Antibody Fv variants against a Bacillota thiamine-binding protein

The binder covers a mostly helical surface of a thiamine-binding protein from Bacillota (the sequence may be one domain of it). This surface is rich in acidic side chains, with arginines and aliphatic residues among them.

Target: MMCGKNPEEHWLSCQLTFCPLGSETFLDEIEEALEIIRQSGLEYEIGSMSTIVKGPGSEVLALLERIAVTMDERGCRFSMPATLSNLCGLQ

Starting Fv: VH: QVQLVQSGAEVKKPGASVKVSCETSGYTFTSHGISWVRQAPGHGLEWMGWIHPSNGNTNYAQKLQGRVTMTTDTSTSTAYMELRSLRSDDTAVYYCAREGWGMYGLDYWGQGTLVTVSS VL: DIQMTQSPSSVSASVGDRVTITCRASQGILRFLAWFQHKPGKAPKLLIYAADNLQSGVPSRFSGSGSGTDFTLTISSLQPEDFATYYCQQFFSARSTFGQGTRLEIK

Computed backbone of the complex, before any changes:
Amino acid sequence: MMCGKNPEEHWLSCQLTFCPLGSETFLDEIEEALEIIRQSGLEYEIGSMSTIVKGPGSEVLALLERIAVTMDERGCRFSMPATLSNLCGLQ
Amino acid sequence: QVQLVQSGAEVKKPGASVKVSCETSGYTFTSHGISWVRQAPGHGLEWMGWIHPSNGNTNYAQKLQGRVTMTTDTSTSTAYMELRSLRSDDTAVYYCAREGWGMYGLDYWGQGTLVTVSS
Amino acid sequence: DIQMTQSPSSVSASVGDRVTITCRASQGILRFLAWFQHKPGKAPKLLIYAADNLQSGVPSRFSGSGSGTDFTLTISSLQPEDFATYYCQQFFSARSTFGQGTRLEIK
Repeated sequence: MMCGKNPEEHWLSCQLTFCPLGSETFLDEIEEALEIIRQSGLEYEIGSMSTIVKGPGSEVLALLERIAVTMDERGCRFSMPATLSNLCGLQ
Repeated sequence: QVQLVQSGAEVKKPGASVKVSCETSGYTFTSHGISWVRQAPGHGLEWMGWIHPSNGNTNYAQKLQGRVTMTTDTSTSTAYMELRSLRSDDTAVYYCAREGWGMYGLDYWGQGTLVTVSS
Repeated sequence: DIQMTQSPSSVSASVGDRVTITCRASQGILRFLAWFQHKPGKAPKLLIYAADNLQSGVPSRFSGSGSGTDFTLTISSLQPEDFATYYCQQFFSARSTFGQGTRLEIK
């Protein structure tokens, strides 16, 4: 969509799935990850199997780090497979 | 009703330690992190550090690393902040505050504890 | 650590005035910023979370805006009870930081 607005920006599209592992509170941890994404200010689409996030590459990566730090601070073991693509940045 | 109730004012000499308590109620204690924030007279708010009661994980402000220890007791829903090797510039009001989930900030605060460090 | 710089350091205003306070982060923090009101002898009070979300129980005359590095707190019609010091706080990094504060005085 609005990729590549600034040529010095390295825009990324990221498809991620946040998967808490072995947690009895896993629905809360999923909702917290989603809320971090919603409040980030980045373009996002929450799907049934994954979430897509788009924006300047440094901000996309910072969002992933913020989710990971938050979950580490909670003591939540997780897996978060993520696929990064620069196709949005080529437009 | 979420409440955070702190221990009373303390007067200490330089070199001593102080341990401030923060008893919580009205929510599930292990579901939220607790931050400690202080304000010295004539100064702004200073974040000291954070603890998550579910696992005891902590992060401390760099300038306090090595002098501060934050702990919790889940059986009493109480958080503690201990500051060691006190100096006169540690005179401040010390607050505990609950972190909201996600990026909701520090939504509930204790009433504050005045710690005075003087010779 | 991420530095948060508030402007102005103080402001004097009359009841009914529109007041704007700004906060600038030393690096991008997305929308991970909160605003607090602090009155002498009381605990700080959360006003705005995630840059522009009004906390429950806070009057609608308070609003926040911004993303990235530049953020604004606005009081649309100043009331006598709004005399206080206002702080921004980033919680983007593991080590959070506050701005230095903005003192608001009511004439």

All structures and changes in binding described here are computed predictions, not experimental observations. Binder residues carry H: for the heavy chain or L: for the light chain, and target residues have no prefix. Numbering runs sequentially along each chain rather than by an antibody scheme.

At the start, CDR-H2 meets D72, E73 and R74, while CDR-H3 lies along D28, E32 and E35. The light chain covers I36, Q39, S40 and G41, along with E59, A62, L63 and R66. Each variant is built on and compared with the baseline, the best design so far.

Variant 1. H:H52A with L:F92D ranks worse than the starting design, which remains the baseline. H:H52 only grazes E73 and R74, whereas L:F92 rests against A62. The model cannot place the variant reliably, so its contacts are unknown. Replacing a ring with a carboxylate beside a nonpolar alanine plausibly costs packing, but the two edits cannot be separated.

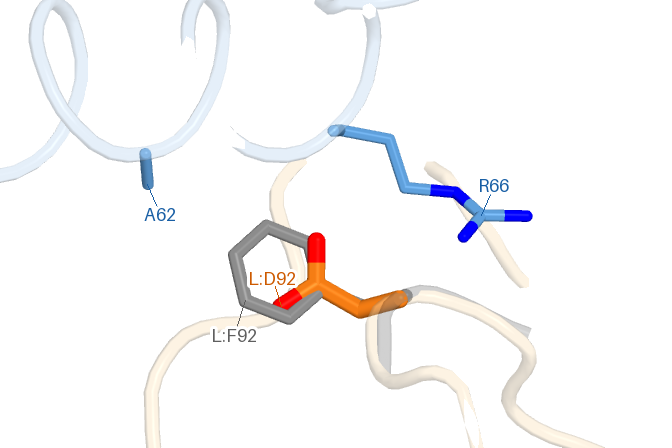
L:F92D near A62 and R66, laid onto the baseline pose, with the old side chain gray, the new one orange and target residues blue. Each close-up shows one of several predicted models, with close polar atoms joined by dashes; the text counts only contacts that most of the models share.

Variant 2. H:Y104N with L:F91A ranks better, and both edits enter the baseline. In CDR-H3, the tyrosine that lies against E35 and hydrogen-bonds to it gives way to an asparagine that bonds to Q39. L:F91 has a backbone hydrogen bond to R66, while the alanine hardly reaches that residue. The contacts alone do not explain the gain, though removing bulky rings may let the neighbouring loops settle more comfortably.

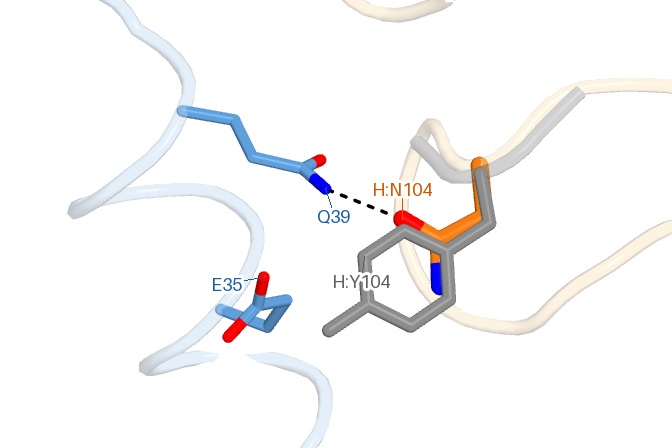
H:Y104N with target residues E35 and Q39.

Variant 3. With H:N104Y, L:F92Y and L:A94P, the design is less likely to bind, by the model. No dependable pose emerges. The reversion removes the asparagine that bonds to Q39. In the baseline, L:F92 contacts A62 and R66 and bonds to R66 through its backbone, while L:A94 skims R66, V69 and E73. An added hydroxyl or a rigid proline could disturb this part of CDR-L3.

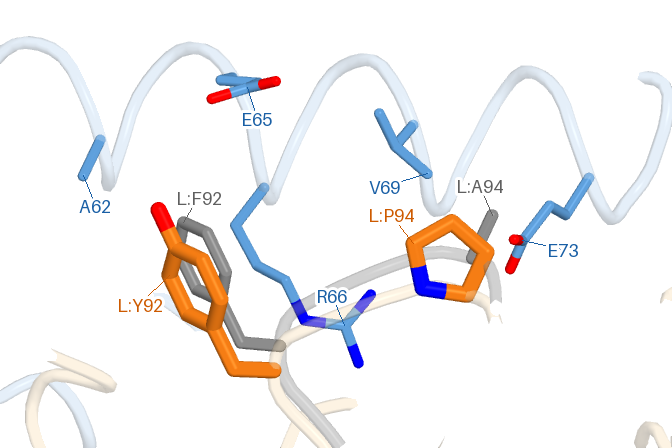
L:F92Y and L:A94P beside A62, E65, R66, V69 and E73.

Variant 4. H:H52K with H:W101R ranks about the same, so the baseline stands. The lysine leans on E73, where the histidine leans on R74. At H:101, tryptophan packing against D28 is replaced by an arginine that bonds to the D28 backbone and forms a salt bridge with E32. That attraction may be offset by the nearby positive charge of R74 and by losses elsewhere: H:N57 lets go of D72, L:F32 of I36, and L:F92 no longer packs against R66.

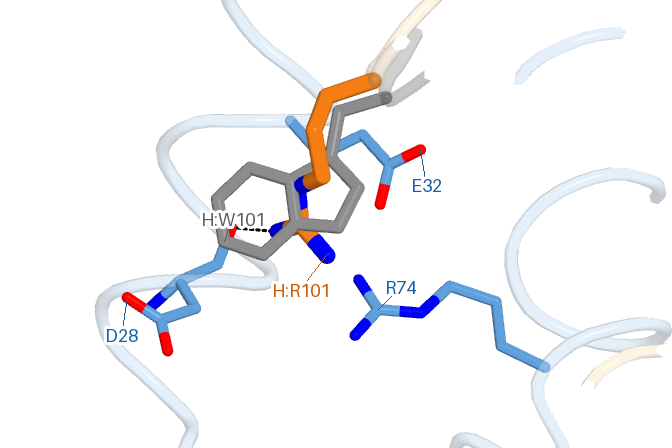
H:W101R among D28, E32 and R74.

Variant 5. The combination of H:G33S, L:R31Q and L:F92Y ranks far worse. H:G33 has no lasting target contact, L:R31 lies over S40 and G41, and L:F92 sits against A62 and R66. The variant's placement is uncertain. Suspicion falls on the light-chain edits because they alter contacting residues, and L:F92Y recurs from variant 3, but an indirect effect of losing the glycine is possible.

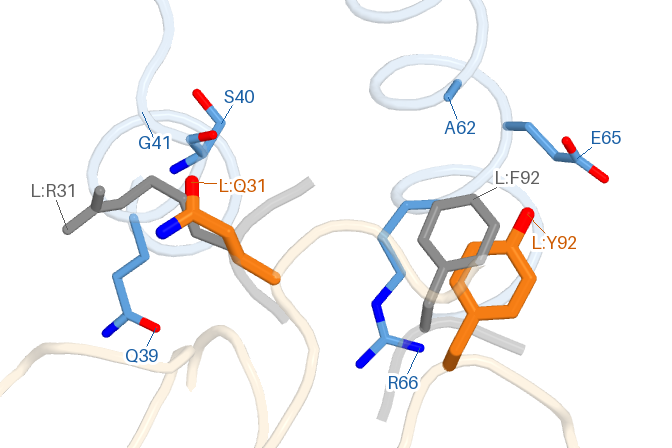
L:F92Y and L:R31Q with Q39, S40, G41, A62, E65 and R66.

Variant 6. H:S31R, H:G102M and L:S96A make the design more likely to bind, by the model, and all three are carried forward. H:R31 forms a salt bridge with D28, where serine makes no stable contact. H:M102 trades glycine's backbone bond to E32 for packing along E31 and E35. L:96 stays off the target either way. Elsewhere, L:R31 gains a bond to the Q39 backbone, and the backbone of L:A91 bonds to R66. Charge pairing and fuller coverage of the acidic helix probably help, since glutamate's methylene groups offer a surface for methionine, but no edit is tested alone.

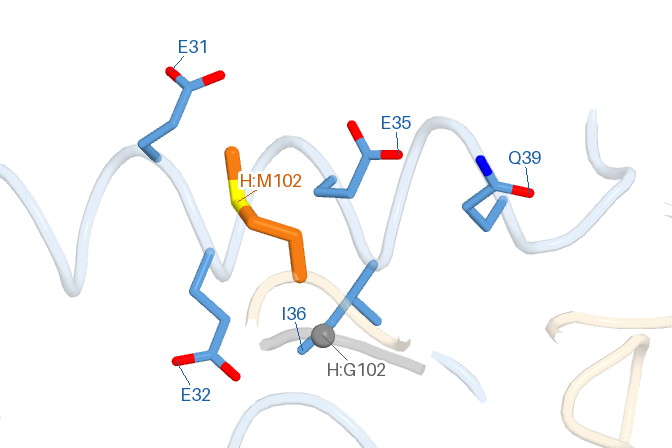
H:G102M with E31, E32, E35, I36 and Q39.

Variant 7. H:N57S with L:L30W ranks far worse than the new baseline. H:N57 bonds to the D72 backbone, and L:L30 fits against E59, A62 and L63. Serine may be too short to keep the bond, and tryptophan too large for the leucine's place. Without a trustworthy structure of the variant, both ideas remain conjecture.

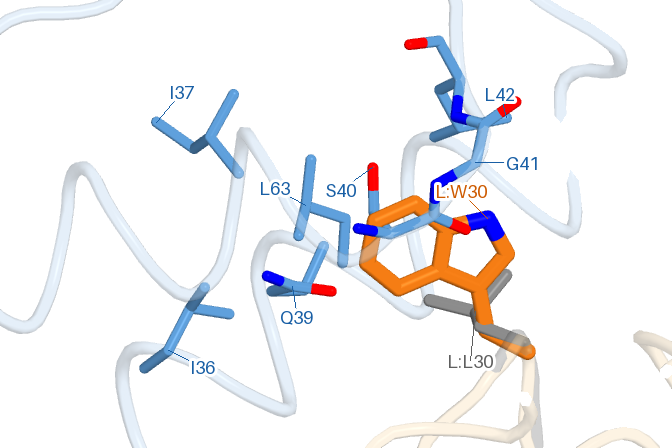
L:L30W laid onto the baseline pose, near I36, Q39, S40, L42 and L63.

Variant 8. The pair L:S93Q and L:A94N ranks worse. Glutamine brushes R66 and E73 from a position with no steady contact before. Asparagine packs against E73 and hydrogen-bonds to it, where alanine only skims V69 and E73. Meanwhile H:N57 loses its bond to D72. This exchange does not clearly account for the drop, but it shows that a new hydrogen bond need not improve a design.

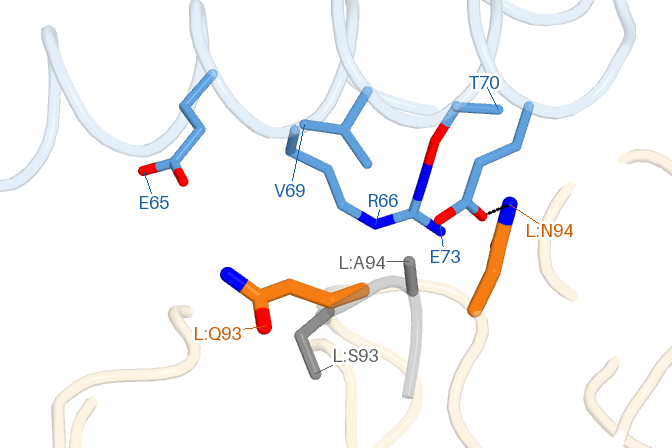
L:A94N and L:S93Q facing E65, R66, V69, T70 and E73.

Variant 9. By the model, L:R31L with L:F32Y is far less likely to bind. In the baseline, L:R31 spans Q39, S40 and G41 and bonds to the Q39 backbone, while L:F32 nestles among I36, Q39, S40 and R66. The variant has no well-defined pose. A leucine side chain cannot donate arginine's hydrogen bond, and tyrosine's hydroxyl may lack room in so enclosed a site.

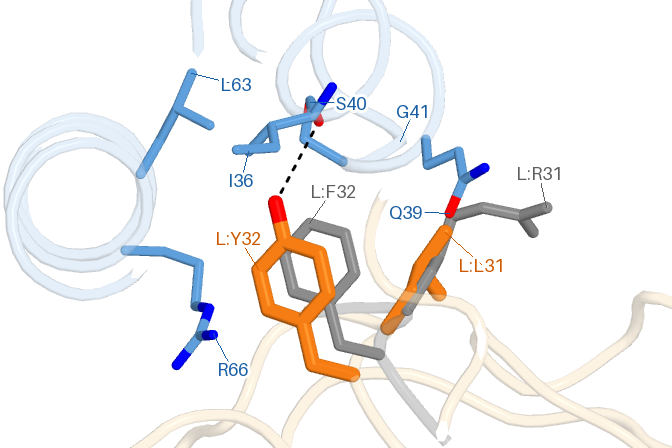
L:F32Y and L:R31L with I36, Q39, S40, G41, L63 and R66.

Variant 10. Together, H:N57Y, L:R31Y and L:F32L rank far worse. They replace the asparagine that bonds to D72 and the same CDR-L1 pair around Q39 and S40, and the model again settles on no clear arrangement. Leucine keeps L:32 hydrophobic but lacks the flat ring, so shape may matter there, although either tyrosine could also be responsible.

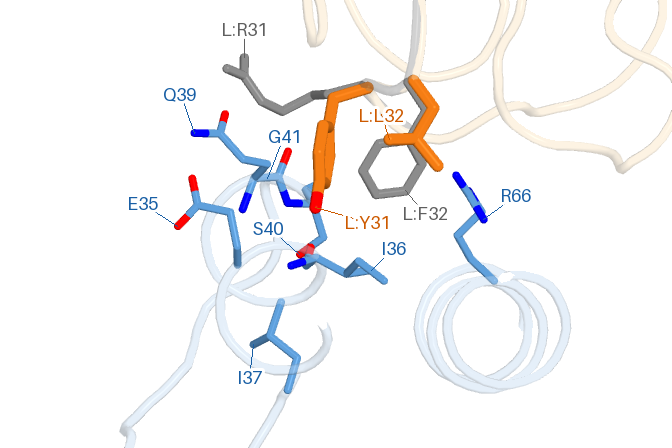
L:R31Y and L:F32L superimposed on the baseline pose, near I36, Q39, S40, G41 and R66.

Variant 11. A design carrying H:R31D, L:L30F and L:F92Y ranks far worse. The new contacts cannot be read with confidence. Aspartate at H:31 cannot keep the salt bridge with D28 and would be expected to repel it. The light-chain edits enlarge two side chains that both touch A62, which could crowd that part of the helix.

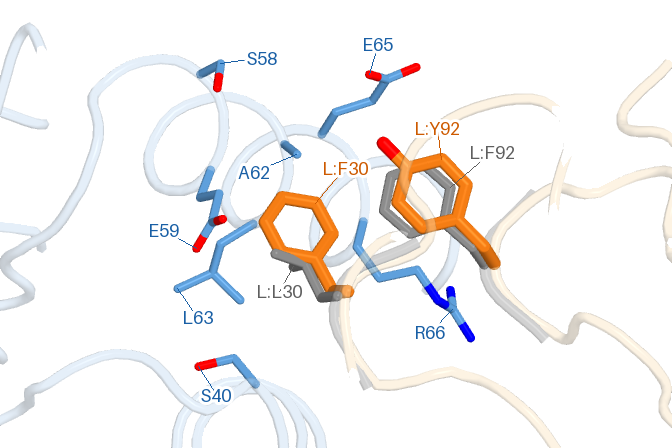
L:L30F and L:F92Y laid onto the baseline pose, around E59, A62, L63, E65 and R66.

Variant 12. H:W101Q, L:R31S and L:A94F leave the design less likely to bind, by the model. H:W101 covers D28, E32 and R74, and glutamine holds none of them. L:S31 hydrogen-bonds to the S40 backbone but gives up arginine's reach to Q39 and G41. L:F94 turns a light touch on V69 and E73 into packing. Bonds from H:N57 to D72 and from L:N53 to Q39 also disappear, so the losses seem to outweigh the gains.

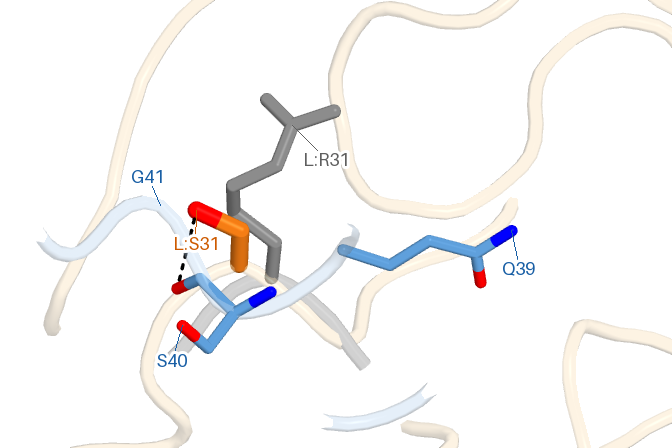
L:R31S beside Q39, S40 and G41.

Variant 13. L:R31G with L:N53D ranks worse. Glycine makes a backbone-to-backbone bond with S40 in place of arginine's packing and its bond to Q39. L:N53 also bonds to Q39, whereas the aspartate finds no steady partner. New bonds from H:N55 to the E73 backbone and from the H:M102 backbone to Q39 apparently do not compensate. The shift toward negative charge may also be unfavorable against this acidic target.

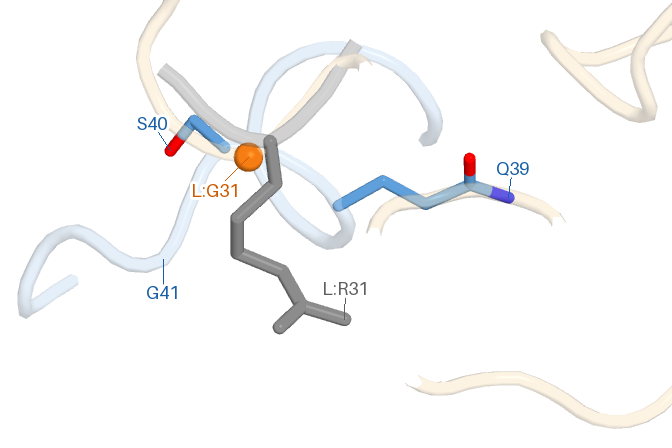
L:R31G next to Q39, S40 and G41.

Variant 14. With H:M103L and L:F32I, the design is far less likely to bind, by the model. Both original residues touch I36, and L:F32 also meets Q39, S40 and R66. The variant cannot be positioned with any certainty. Both replacements are hydrophobic, which suggests that this region depends on shape: branched side chains may not reproduce the fit of a flexible methionine or a flat ring.

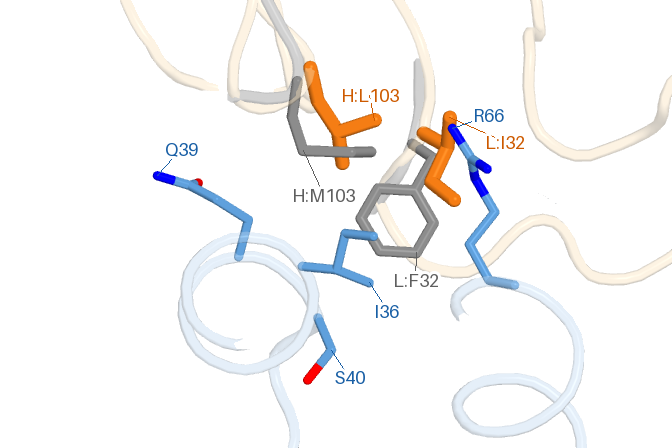
L:F32I and H:M103L overlaid on the baseline pose, with I36, Q39, S40 and R66.

Variant 15. H:W101K with L:F92E ranks far worse. Charges replace the tryptophan over D28, E32 and R74 and the phenylalanine against A62 and R66, and no reliable complex results. A cation at H:101 is tolerated in variant 4, on an earlier baseline, while an acid at L:92 also accompanies the drop in variant 1. L:F92E is therefore the likelier cause, despite the positive R66 nearby.

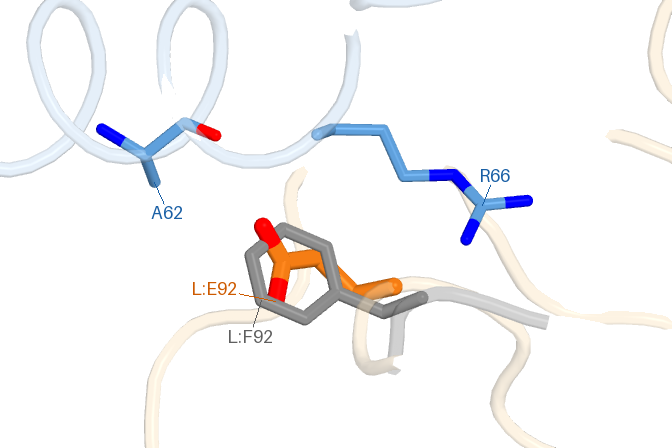
L:F92E with A62 and R66.

Variant 16. The pairing of L:L30F and L:F92Y ranks far worse. This is variant 11 without H:R31D, so the charge reversal is not needed for a large drop. The baseline residues together cover E59, A62, L63 and R66, and the variant's pose is unresolved. Crowding around A62 remains a reasonable inference, though the share of each edit is unknown.

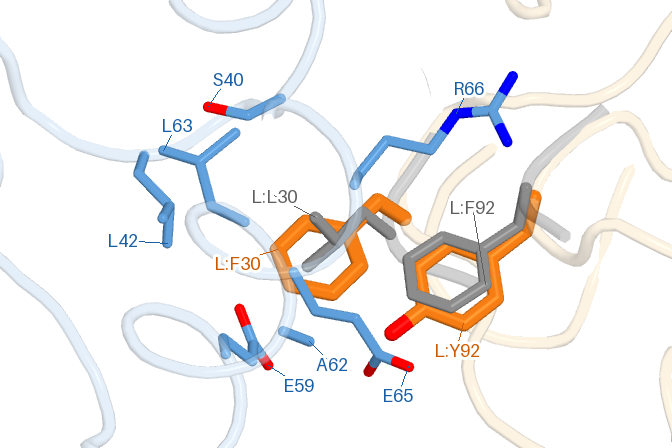
L:L30F and L:F92Y with S40, E59, A62, L63, E65 and R66.

Variant 17. H:H52F with L:S93Y ranks better and becomes the baseline. H:F52 keeps the histidine's contact with R74. L:Y93 lies against E65 and V69 and hydrogen-bonds to E65, where serine has no steady contact. H:M102 gains packing on I36 and a backbone bond to R66, H:M103 moves from I36 to T70, and H:N57 loses its bond to D72. Tyrosine's ring and hydroxyl seem well suited to a patch that is part nonpolar and part acidic, although H:H52F may contribute too.

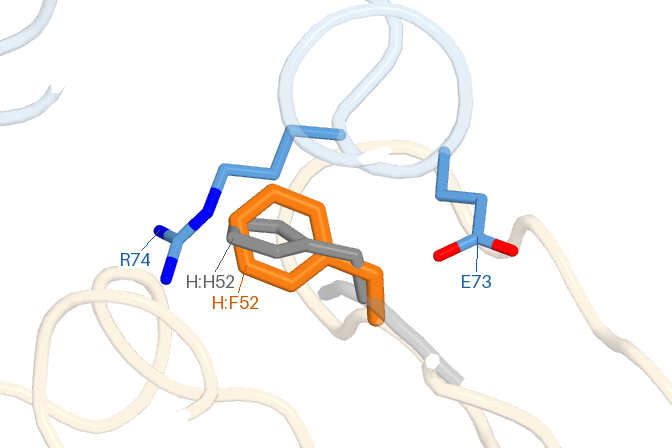
H:H52F beside E73 and R74.

Variant 17 is the best design overall and ranks far better than the start. It carries H:S31R, H:H52F, H:G102M, H:Y104N, L:F91A, L:S93Y and L:S96A, and its interface is predicted with moderate confidence.

Final Fv: VH: QVQLVQSGAEVKKPGASVKVSCETSGYTFTRHGISWVRQAPGHGLEWMGWIFPSNGNTNYAQKLQGRVTMTTDTSTSTAYMELRSLRSDDTAVYYCAREGWMMNGLDYWGQGTLVTVSS VL: DIQMTQSPSSVSASVGDRVTITCRASQGILRFLAWFQHKPGKAPKLLIYAADNLQSGVPSRFSGSGSGTDFTLTISSLQPEDFATYYCQQAFYARATFGQGTRLEIK

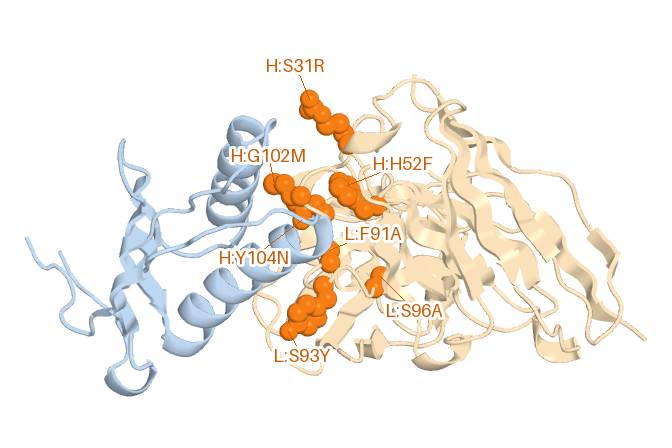
The whole final complex, with the target pale blue, the binder pale orange and side chains that differ from the start as orange spheres.

Against this target, the predictions favor a closely fitted light-chain core: L:L30 against E59, A62 and L63, L:F32 among I36, Q39, S40 and R66, and L:F92 against A62 and R66. Arginine at L:31 covers S40 and G41, and asparagine at L:53 bonds to Q39. Every variant that alters one of these positions ranks lower, though always with other edits present. R66 is held by backbone hydrogen bonds from L:A91, L:F92 and H:M102, so loop shape probably matters there alongside side-chain chemistry.

Around that core, the predictions favor side chains that reach more of the target: arginine at H:31 for D28, methionine at H:102 along the acidic helix, and tyrosine at L:93 for E65 and V69. Aromatics at H:50, H:52 and H:101 lie against long charged side chains, and H:M103 covers T70. Smaller residues at H:104 and L:91 are favored as a pair.

The predictions argue against acids or tyrosine at L:92, aromatic bulk at L:30, and even conservative replacements of L:F32. They also caution against trading broad packing for a new hydrogen bond, since several variants gain such a bond and still rank worse.